Mutating a minibinder against a bacterial VOC domain-containing protein

The target was a bacterial VOC domain-containing protein with this sequence: MKFASVRVVTQDIEGLVEFYQRLSGLGAARPAEGFAEIQFEGATLAISSEHLIKLFNVGAASAAANQSAILEFEVEDVDAVFERMNASGADIVMPTTLMPWGNRSLLLRDPDGNLVNIFSRPKR

The starting binder was: SREMREIRRIAAQILAYLQSRLDAPGVSPRTKEQIREAMSLLRYLLRKGQVSPTMLRGVLRRSIEEFGQ

Predicted complex (target, then binder):
């Protein structure tokens, strides 16, 4: 079994794609209008227009309704991500902080209010 | 095969319906965008063979509910 992707559903696909492209420095592929994918190491972030879920997936998901799942991205330099995202006016929930378990962690909200944790592990 | 013929028939019905709504008078720019996105995703799924008659009947019904008068 492989954890292949997470798909987030949105009412503003362009705003969400812009956020994750700025966050990662990666480009999004657009296999169809209203559907985008960003390929990370080991997994894909997929972004879909909400009305497509209503039509094709029985309306099983809603935009801006995630209150439990946190999207987590490991990076080498959390401070560089903080500077880039803060300069663009992103919603900073927690600035870069050394956590009790040793990770440096930055907590953001994307335009739909999804929590995003950008972290680095402690060096040896 | 019979399943493939049914898939093509229902897909053609969905695309024809969505096109008629796209061309209808008074359709907002937002609704036009949604119709185009639905047509684009359907075409993509057809190319990938990721469809079934049951799924397509659902898409047709929900498209009529969403975009019908």
């Amino acid at each position: 079994m492989k954890f292949a992707s997470v798909r987030v559903v949105t009412q503003d696909i362009e705003g969400l794609v812009e956020f994750y492209q700025r966050l990662s420095g990666l480009g999004a592929a657009r296999p169809a209008e209203g559907f985008a994918e960003i390929q990370f190491e080991g997994a894909t972030l997929a972004i879909s227009s909400e009305h497509l879920i209503k039509l094709f997936n029985v309306g099983a998901a809603s935009a801006a309704a995630n209150q439990s799942a946190i999207l987590e991205f490991e990076v080498e330099d959390v401070d560089a991500v903080f500077e880039r995202m803060n300069a663009s006016g992103a919603d900073i929930v927690m600035p870069t902080t050394l956590m009790p378990w040793g990770n440096r962690s930055l907590l953001l909200r994307d335009p739909d209010g999804n929590l995003v944790n950008i972290f680095s592990r402690p060096k040896r | 095969s019979r399943e493939m013929r049914e898939i093509r028939r229902i897909a053609a019905q969905i695309l024809a319906y969505l096109q008629s709504r796209l061309d209808a008078p008074g359709v907002s720019p937002r609704t036009k965008e949604q119709i185009r996105e639905a047509m684009s995703l359907l075409r993509y799924l057809l190319r990938k063979g990721q469809v079934s008659p049951t799924m397509l009947r659902g898409v047709l019904r929900r498209s009529i509910e969403e975009f019908g008068q």

All structures and changes in binding described here were computed, not measured.

The first variant, carrying A38M and R47S, showed much poorer predicted binding, with no reliable placement on the target. The binder's A38, in helix 2, had sat just off target H51, L52, L55 and F56, while R47 only grazed target P31. Methionine may have crowded that space, though R47S could share the blame. The starting design was kept.

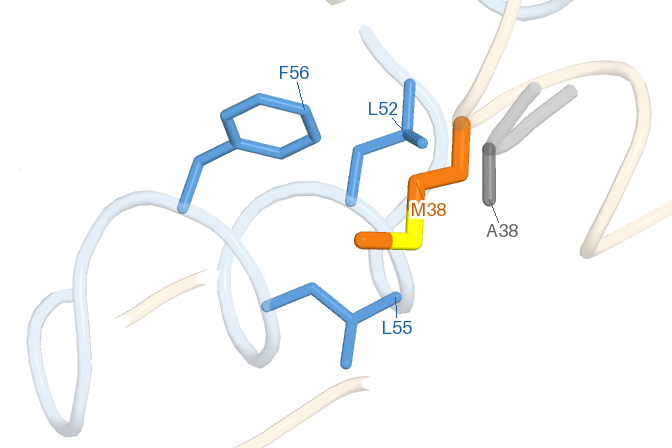
A38M beside target L52, L55 and F56, with the old side chain gray, the new one orange and target residues blue. Here and below, any dashes link polar atoms that lie close in one sampled model; the text goes by what most predictions agree on, which may be fewer bonds.

Next the binder was changed by L42V and E66K, and predicted binding was impaired. V42 still lay against target F56, and K66, in helix 3, against L55. However, binder R62 lost its hydrogen bond to the target K54 backbone and its packing on V58, and F67 left L55. A lysine near target K54 may have unsettled helix 3 through charge repulsion. Neither mutation was kept.

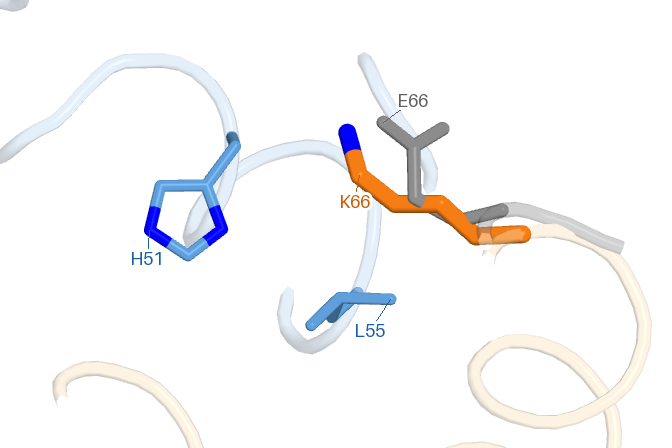
E66K with target H51 and L55.

Q34E, E37A and Q50M together seemed to hurt binding badly in the prediction, and no dependable complex emerged. Binder Q34 had packed on target H51 and made a backbone hydrogen bond to it. Binder E37 had rested on target E33, G34 and H51 and hydrogen-bonded to S49, which alanine's side chain cannot do. Since Q50, in a binder loop, had no steady contact, I would suspect the helix 2 mutations first.

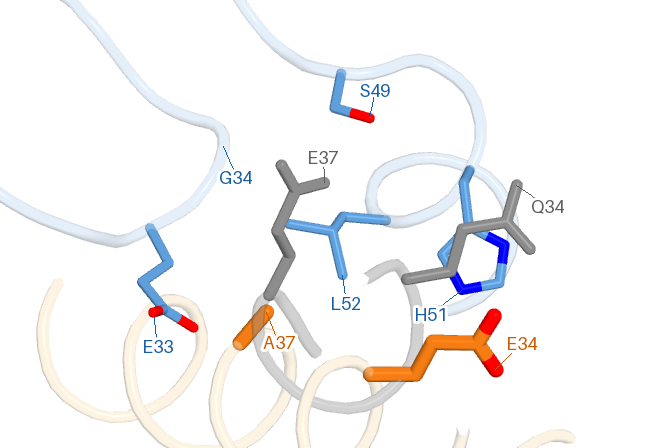
E37A and Q34E with target E33, G34, S49, H51 and L52.

The binder was then altered by R36Y and E37R, and its modelled grip loosened drastically, leaving the pose uncertain. Binder R36 had hardly reached target E33, so the reversal of charge at 37 looked the likelier cause. A long arginine may fit poorly where glutamate had accepted a hydrogen bond from target S49.

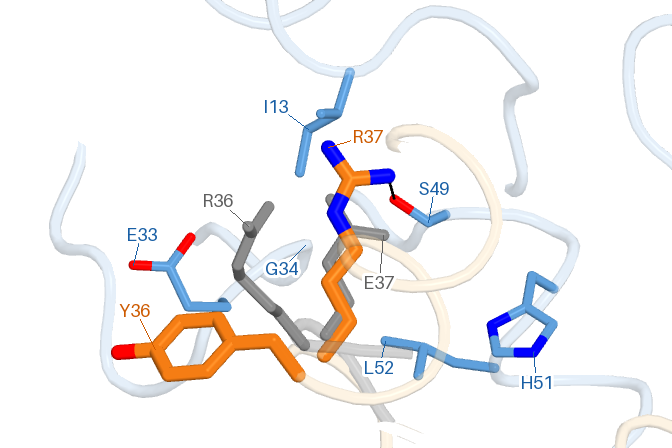
E37R and R36Y with target I13, E33, G34, S49, H51 and L52.

With L41A and L42F, the binder was predicted to underperform the best design so far, still the original. A41 kept the leucine's contacts with target L52 and F56 and added F35, which binder Y44 now also reached; F42 stayed on F56. But binder M55 lost F56, and the binder's E33 came close to the target's E33. That meeting of negative charges, and less hydrophobic bulk at 41, may have outweighed the gains.

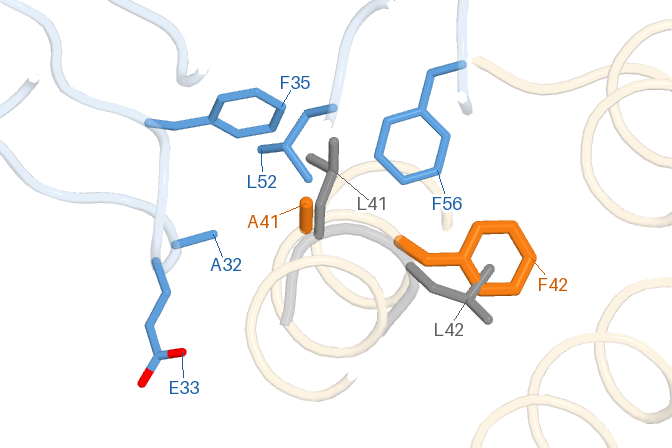
L41A and L42F with target A32, E33, F35, L52 and F56.

The R62M and S63R variant showed far weaker predicted binding and could not be placed with confidence. Binder R62 had hydrogen-bonded to the backbone of target K54 and L55 while packing on L55 and V58; S63 merely brushed L55. Methionine can supply packing but cannot donate those bonds, which plausibly helped anchor helix 3.

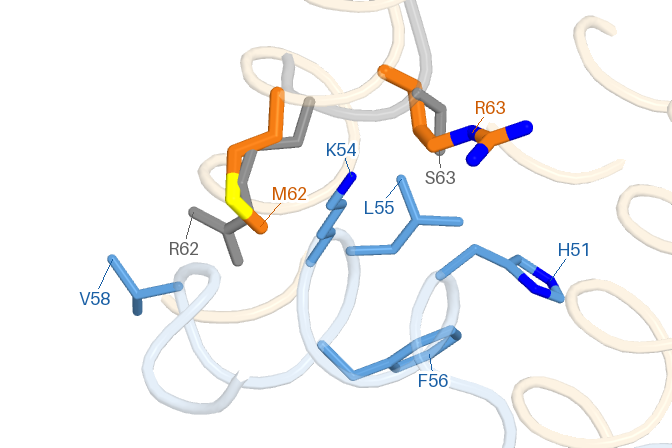
R62M and S63R, laid onto the earlier design's pose, with target H51, K54, L55, F56 and V58.

E37G and R62F came next, and what followed was a severe impairment of computed binding, without a trustworthy pose. The binder lost the side chains that had bonded to target S49 and to the K54 and L55 backbone. Glycine also tends to destabilize a helix, so either mutation might have sufficed.

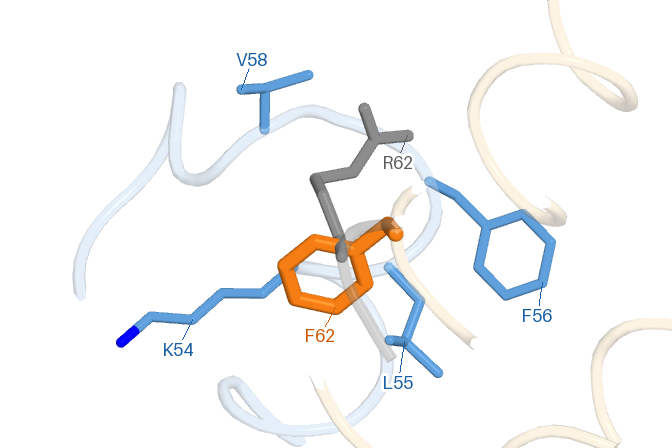
R62F with target K54, L55, F56 and V58.

The combination of R36M, Y44R and S63E appeared very harmful to predicted binding, and the binder found no settled position. Its R36 and S63 had been marginal contacts, but Y44 had lain on target P31. Aromatic rings pack well against proline, so losing this one offered a plausible, though unisolated, explanation.

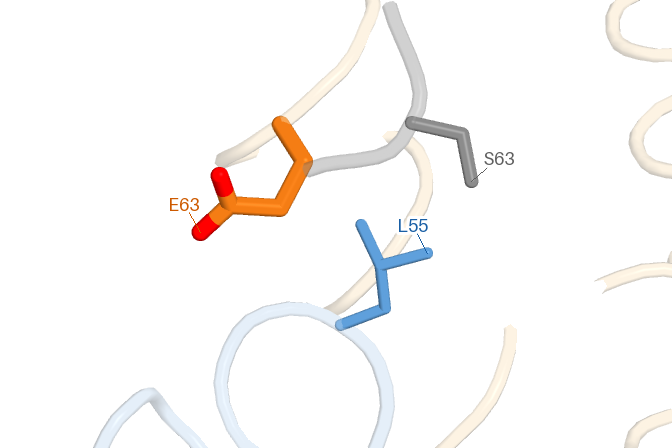
S63E, laid onto the earlier design's pose, with target L55.

After S40K and R62D, the binder's predicted hold was much looser and its placement unreliable. Binder S40 had nestled against target E33 and hydrogen-bonded to its backbone, a short-range job ill suited to lysine. Aspartate at 62 could not replace arginine as a donor to the target's backbone carbonyls.

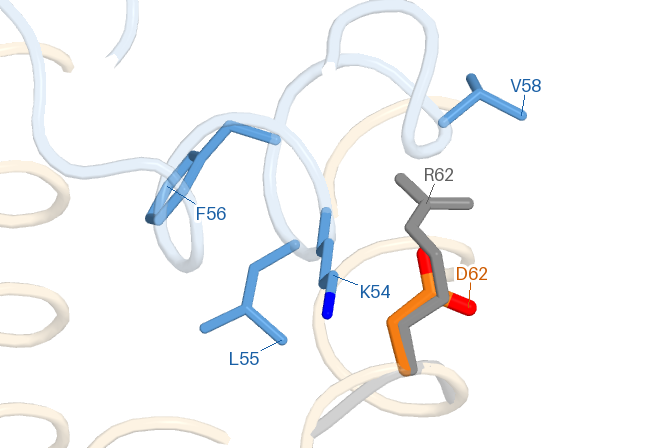
R62D, laid onto the earlier design's pose, with target K54, L55, F56 and V58.

A binder bearing Q34T, E37V and V59E fell far below the best design so far in predicted binding, and gave no credible complex. Threonine and valine, both beta-branched and poor helix formers, replaced the residues facing target H51 and S49. V59E also put a charge where the binder had packed on target F56. Any of these could have contributed.

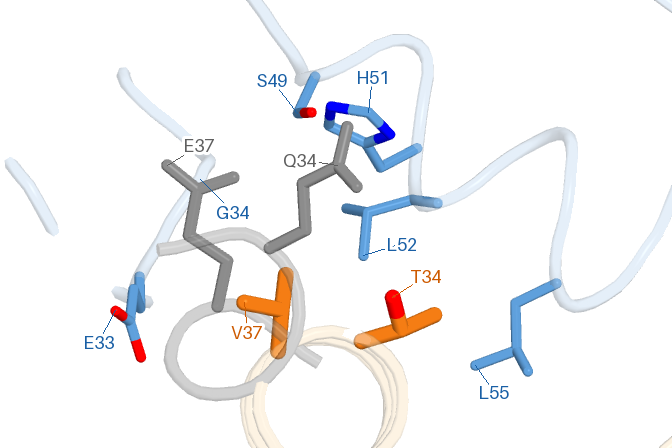
E37V and Q34T with target E33, G34, S49, H51, L52 and L55.

The R30Q, L41K and V59A variant showed much poorer modelled binding, again without a well-defined pose. Binder R30 had only skimmed target Q11, whereas L41 had covered L52 and F56, and V59 had also met F56. Adding a charge to this hydrophobic patch while trimming the valine was probably costly.

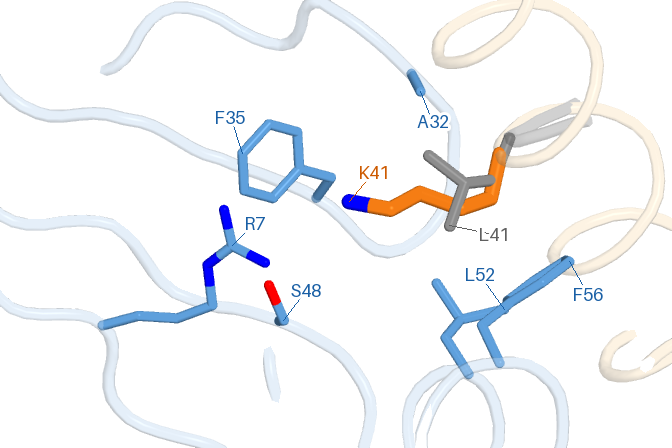
L41K with target R7, A32, F35, S48, L52 and F56.

The binder was next changed by E37S, A38L and L41F, which impaired predicted binding. S37 traded the hydrogen bond to target S49 for one to H51, L38 pressed on target H51, L52, L55 and F56, and F41 extended its packing to A32 and F35. Meanwhile binder R62 lost its bond to the K54 backbone and F67 came off L55. The extra bulk on helix 2 may have displaced helix 3.

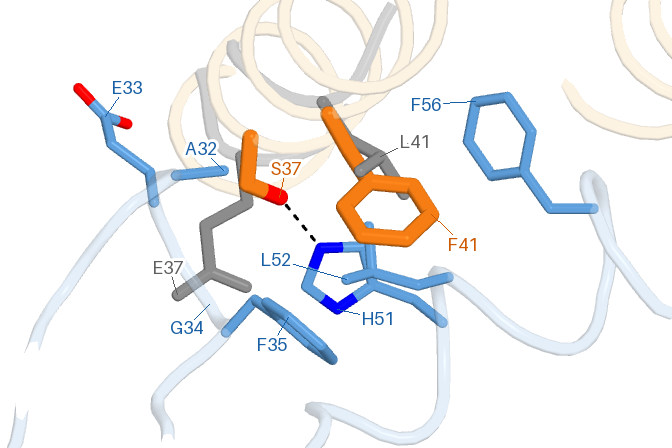
E37S and L41F with target A32, E33, G34, F35, H51, L52 and F56.

L41G with Y44F looked strongly detrimental to computed binding, and no convincing pose remained. Glycine removed the binder side chain that had covered target L52 and F56, while phenylalanine dropped the hydroxyl from the ring on P31. The two effects could not be separated, and the starting design still stood.

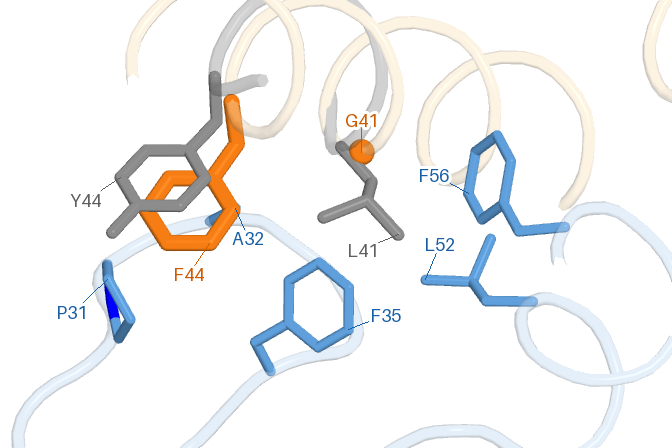
Y44F and L41G with target P31, A32, F35, L52 and F56.

The binder was altered by E33R and F67Y, and its predicted grip tightened. The contacts did not readily explain this: binder position 33 had no steady partner before or after, and Y67 only grazed target H51 and L55, where F67 had packed on L55. Arginine may have suited the nearby target E33 better than another glutamate did. Both mutations were carried forward.

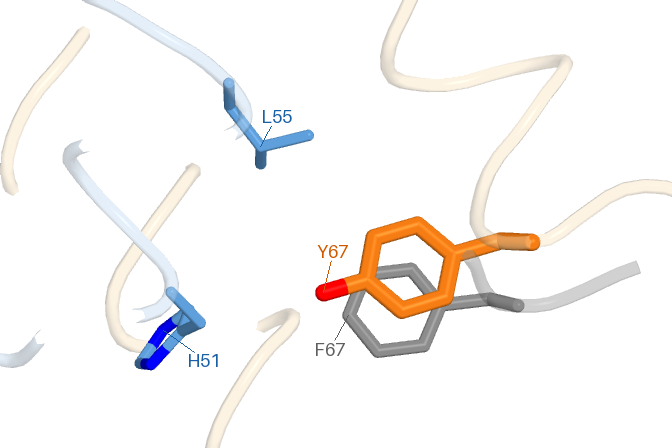
F67Y with target H51 and L55.

With Q34G, L41Y and E66D added, the binder was predicted to outperform the best design so far. Y41 retained the leucine's packing, now on target A32, L52 and F56, and added F35 and a hydrogen bond to R7. Tyrosine seemed well matched to a hydrophobic patch with a polar rim. D66 kept a salt bridge that E66 had by then formed with target K54, and packed on K54 and L55. Binder G34 stopped packing on H51 but held the backbone bond. Elsewhere, binder Y44 reached target A32 and R47 bonded to the P31 backbone. All three mutations were kept, with the credit undivided.

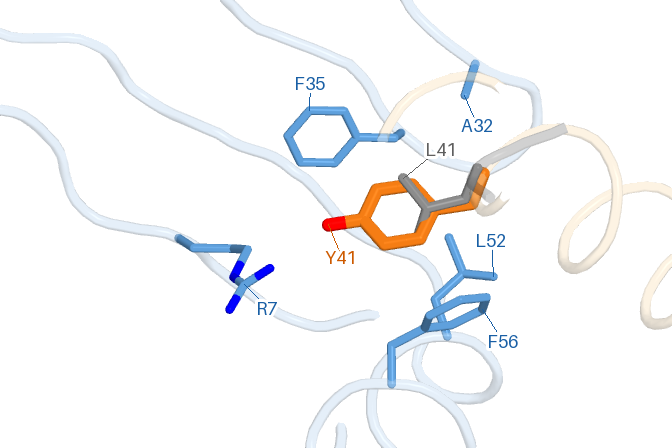
L41Y with target R7, A32, F35, L52 and F56.

The Y41I, L42K and Y44F variant showed far poorer predicted binding, with no secure placement. Isoleucine gave up the binder's ring at 41 and its bond to target R7, lysine brought a charge against F56, and the ring lying on P31, A32 and F35 lost its hydroxyl. The variant was discarded.

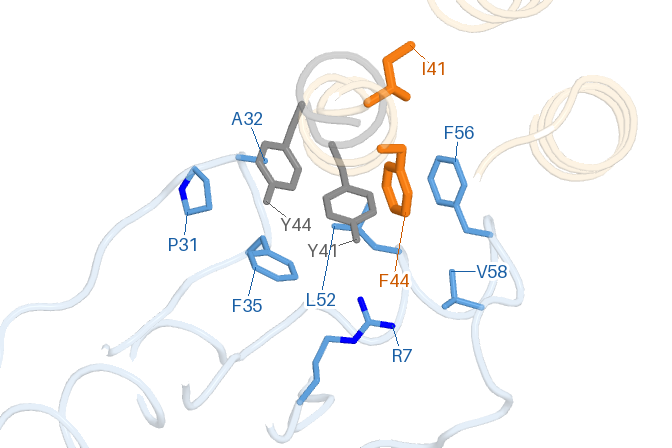
Y41I and Y44F with target R7, P31, A32, F35, L52, F56 and V58.

G34A, R36A and A38S were then introduced, and computed binding suffered. Binder A34 added packing on target H51, and positions 36 and 38 remained in only faint contact. Binder Y67 gained L55, while M55 lost target F56. These small shifts gave no clear explanation, although serine may be a poor neighbour for target L52, L55 and F56. None of the mutations was retained.

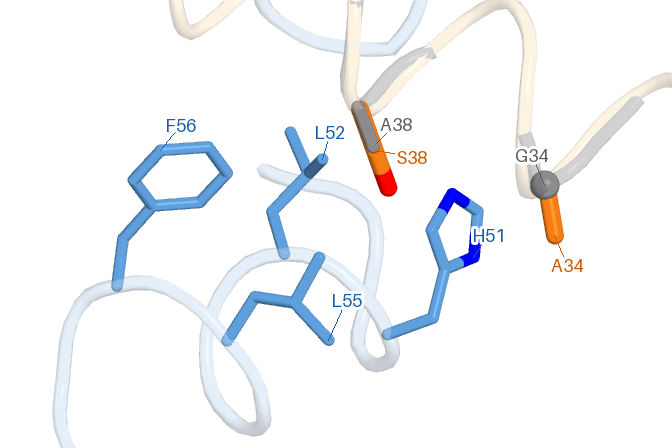
A38S and G34A with target H51, L52, L55 and F56.

G34E with E37S seemed to help predicted binding. Binder E34 restored packing on target H51 and kept the backbone bond. S37 gave up target S49 and G34 but packed on H51 and hydrogen-bonded to both H51 and the target E33 backbone. Binder Y67 settled on L55, though Y41 lost its bond to R7 and D66 its salt bridge and packing with K54. A closer fit around H51 presumably compensated. Both substitutions had appeared in unsuccessful rounds, so context evidently mattered; here both were carried forward.

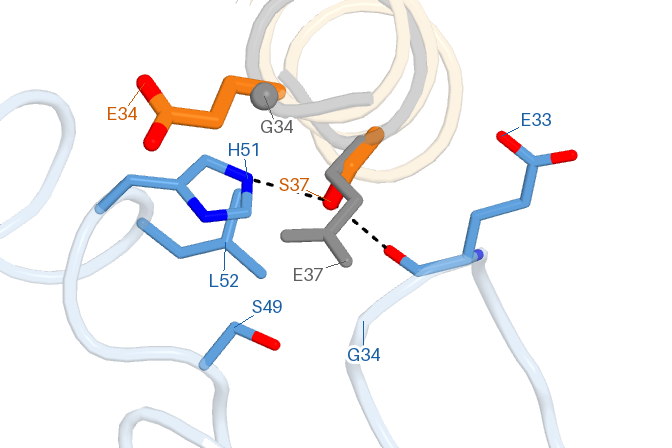
E37S and G34E with target E33, G34, S49, H51 and L52.

The binder was altered by E34A and Y44F, and its modelled grip loosened greatly. A34 kept the backbone bond to target H51 but no longer packed there, and binder S37 lost its contacts with H51 and its bond to the E33 backbone. F44 stayed on target P31 and F35 and added A32, Y41 regained R7, and V59 reached L55, but these gains did not make up the loss. Loosening around H51 was a plausible cause, though a role for the missing hydroxyl could not be excluded. The variant was set aside.

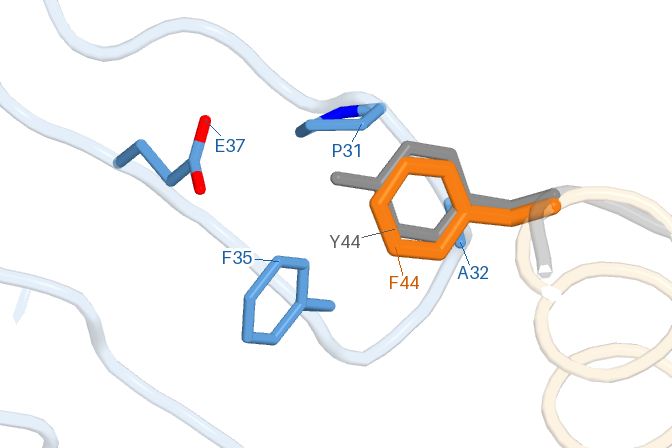
Y44F with target P31, A32, F35 and E37.

The best design overall was therefore the one from the G34E and E37S round. It differed from the start by E33R, Q34E, E37S, L41Y, E66D and F67Y, and was predicted to bind far better, with a confidently modelled interface: SREMREIRRIAAQILAYLQSRLDAPGVSPRTKREIRSAMSYLRYLLRKGQVSPTMLRGVLRRSIEDYGQ

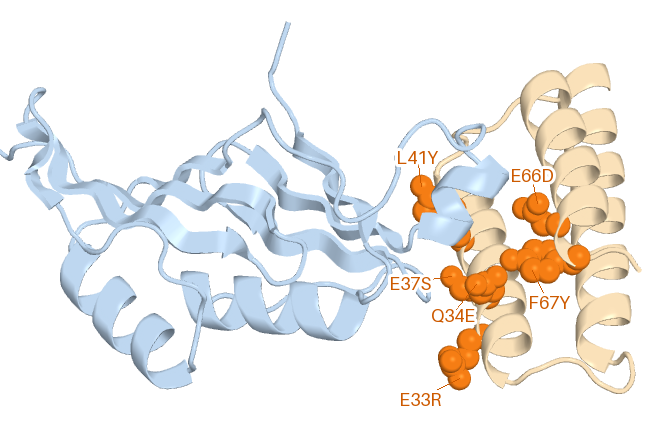
The whole final complex, with the target pale blue, the binder pale orange and the side chains that differ from the start as orange spheres.

Because mutations always came in groups, the preferences at single positions are inferences. The predictions favor hydrophobic cover for target F56 from binder Y41, L42, L45 and V59, with tyrosine at 41 also spanning A32, F35 and L52. They favor tyrosine at 44 against target P31 and F35; every variant with phenylalanine there fared badly, although the contacts did not show why. Around target H51 and E33, they favor binder E34 paired with a small hydrogen-bonding S37, alongside S40. On helix 3, they favor R62 bonding to the target K54 and L55 backbone, with D66 and Y67 resting on L55.

The predictions disfavor replacing the binder's R62 or A38, placing charges against target F56, stripping the side chain from position 41, and putting alanine, glycine, valine or arginine at 37. Added packing on helix 2 was not enough when helix 3 lost contacts, so the favored binder keeps both helices seated.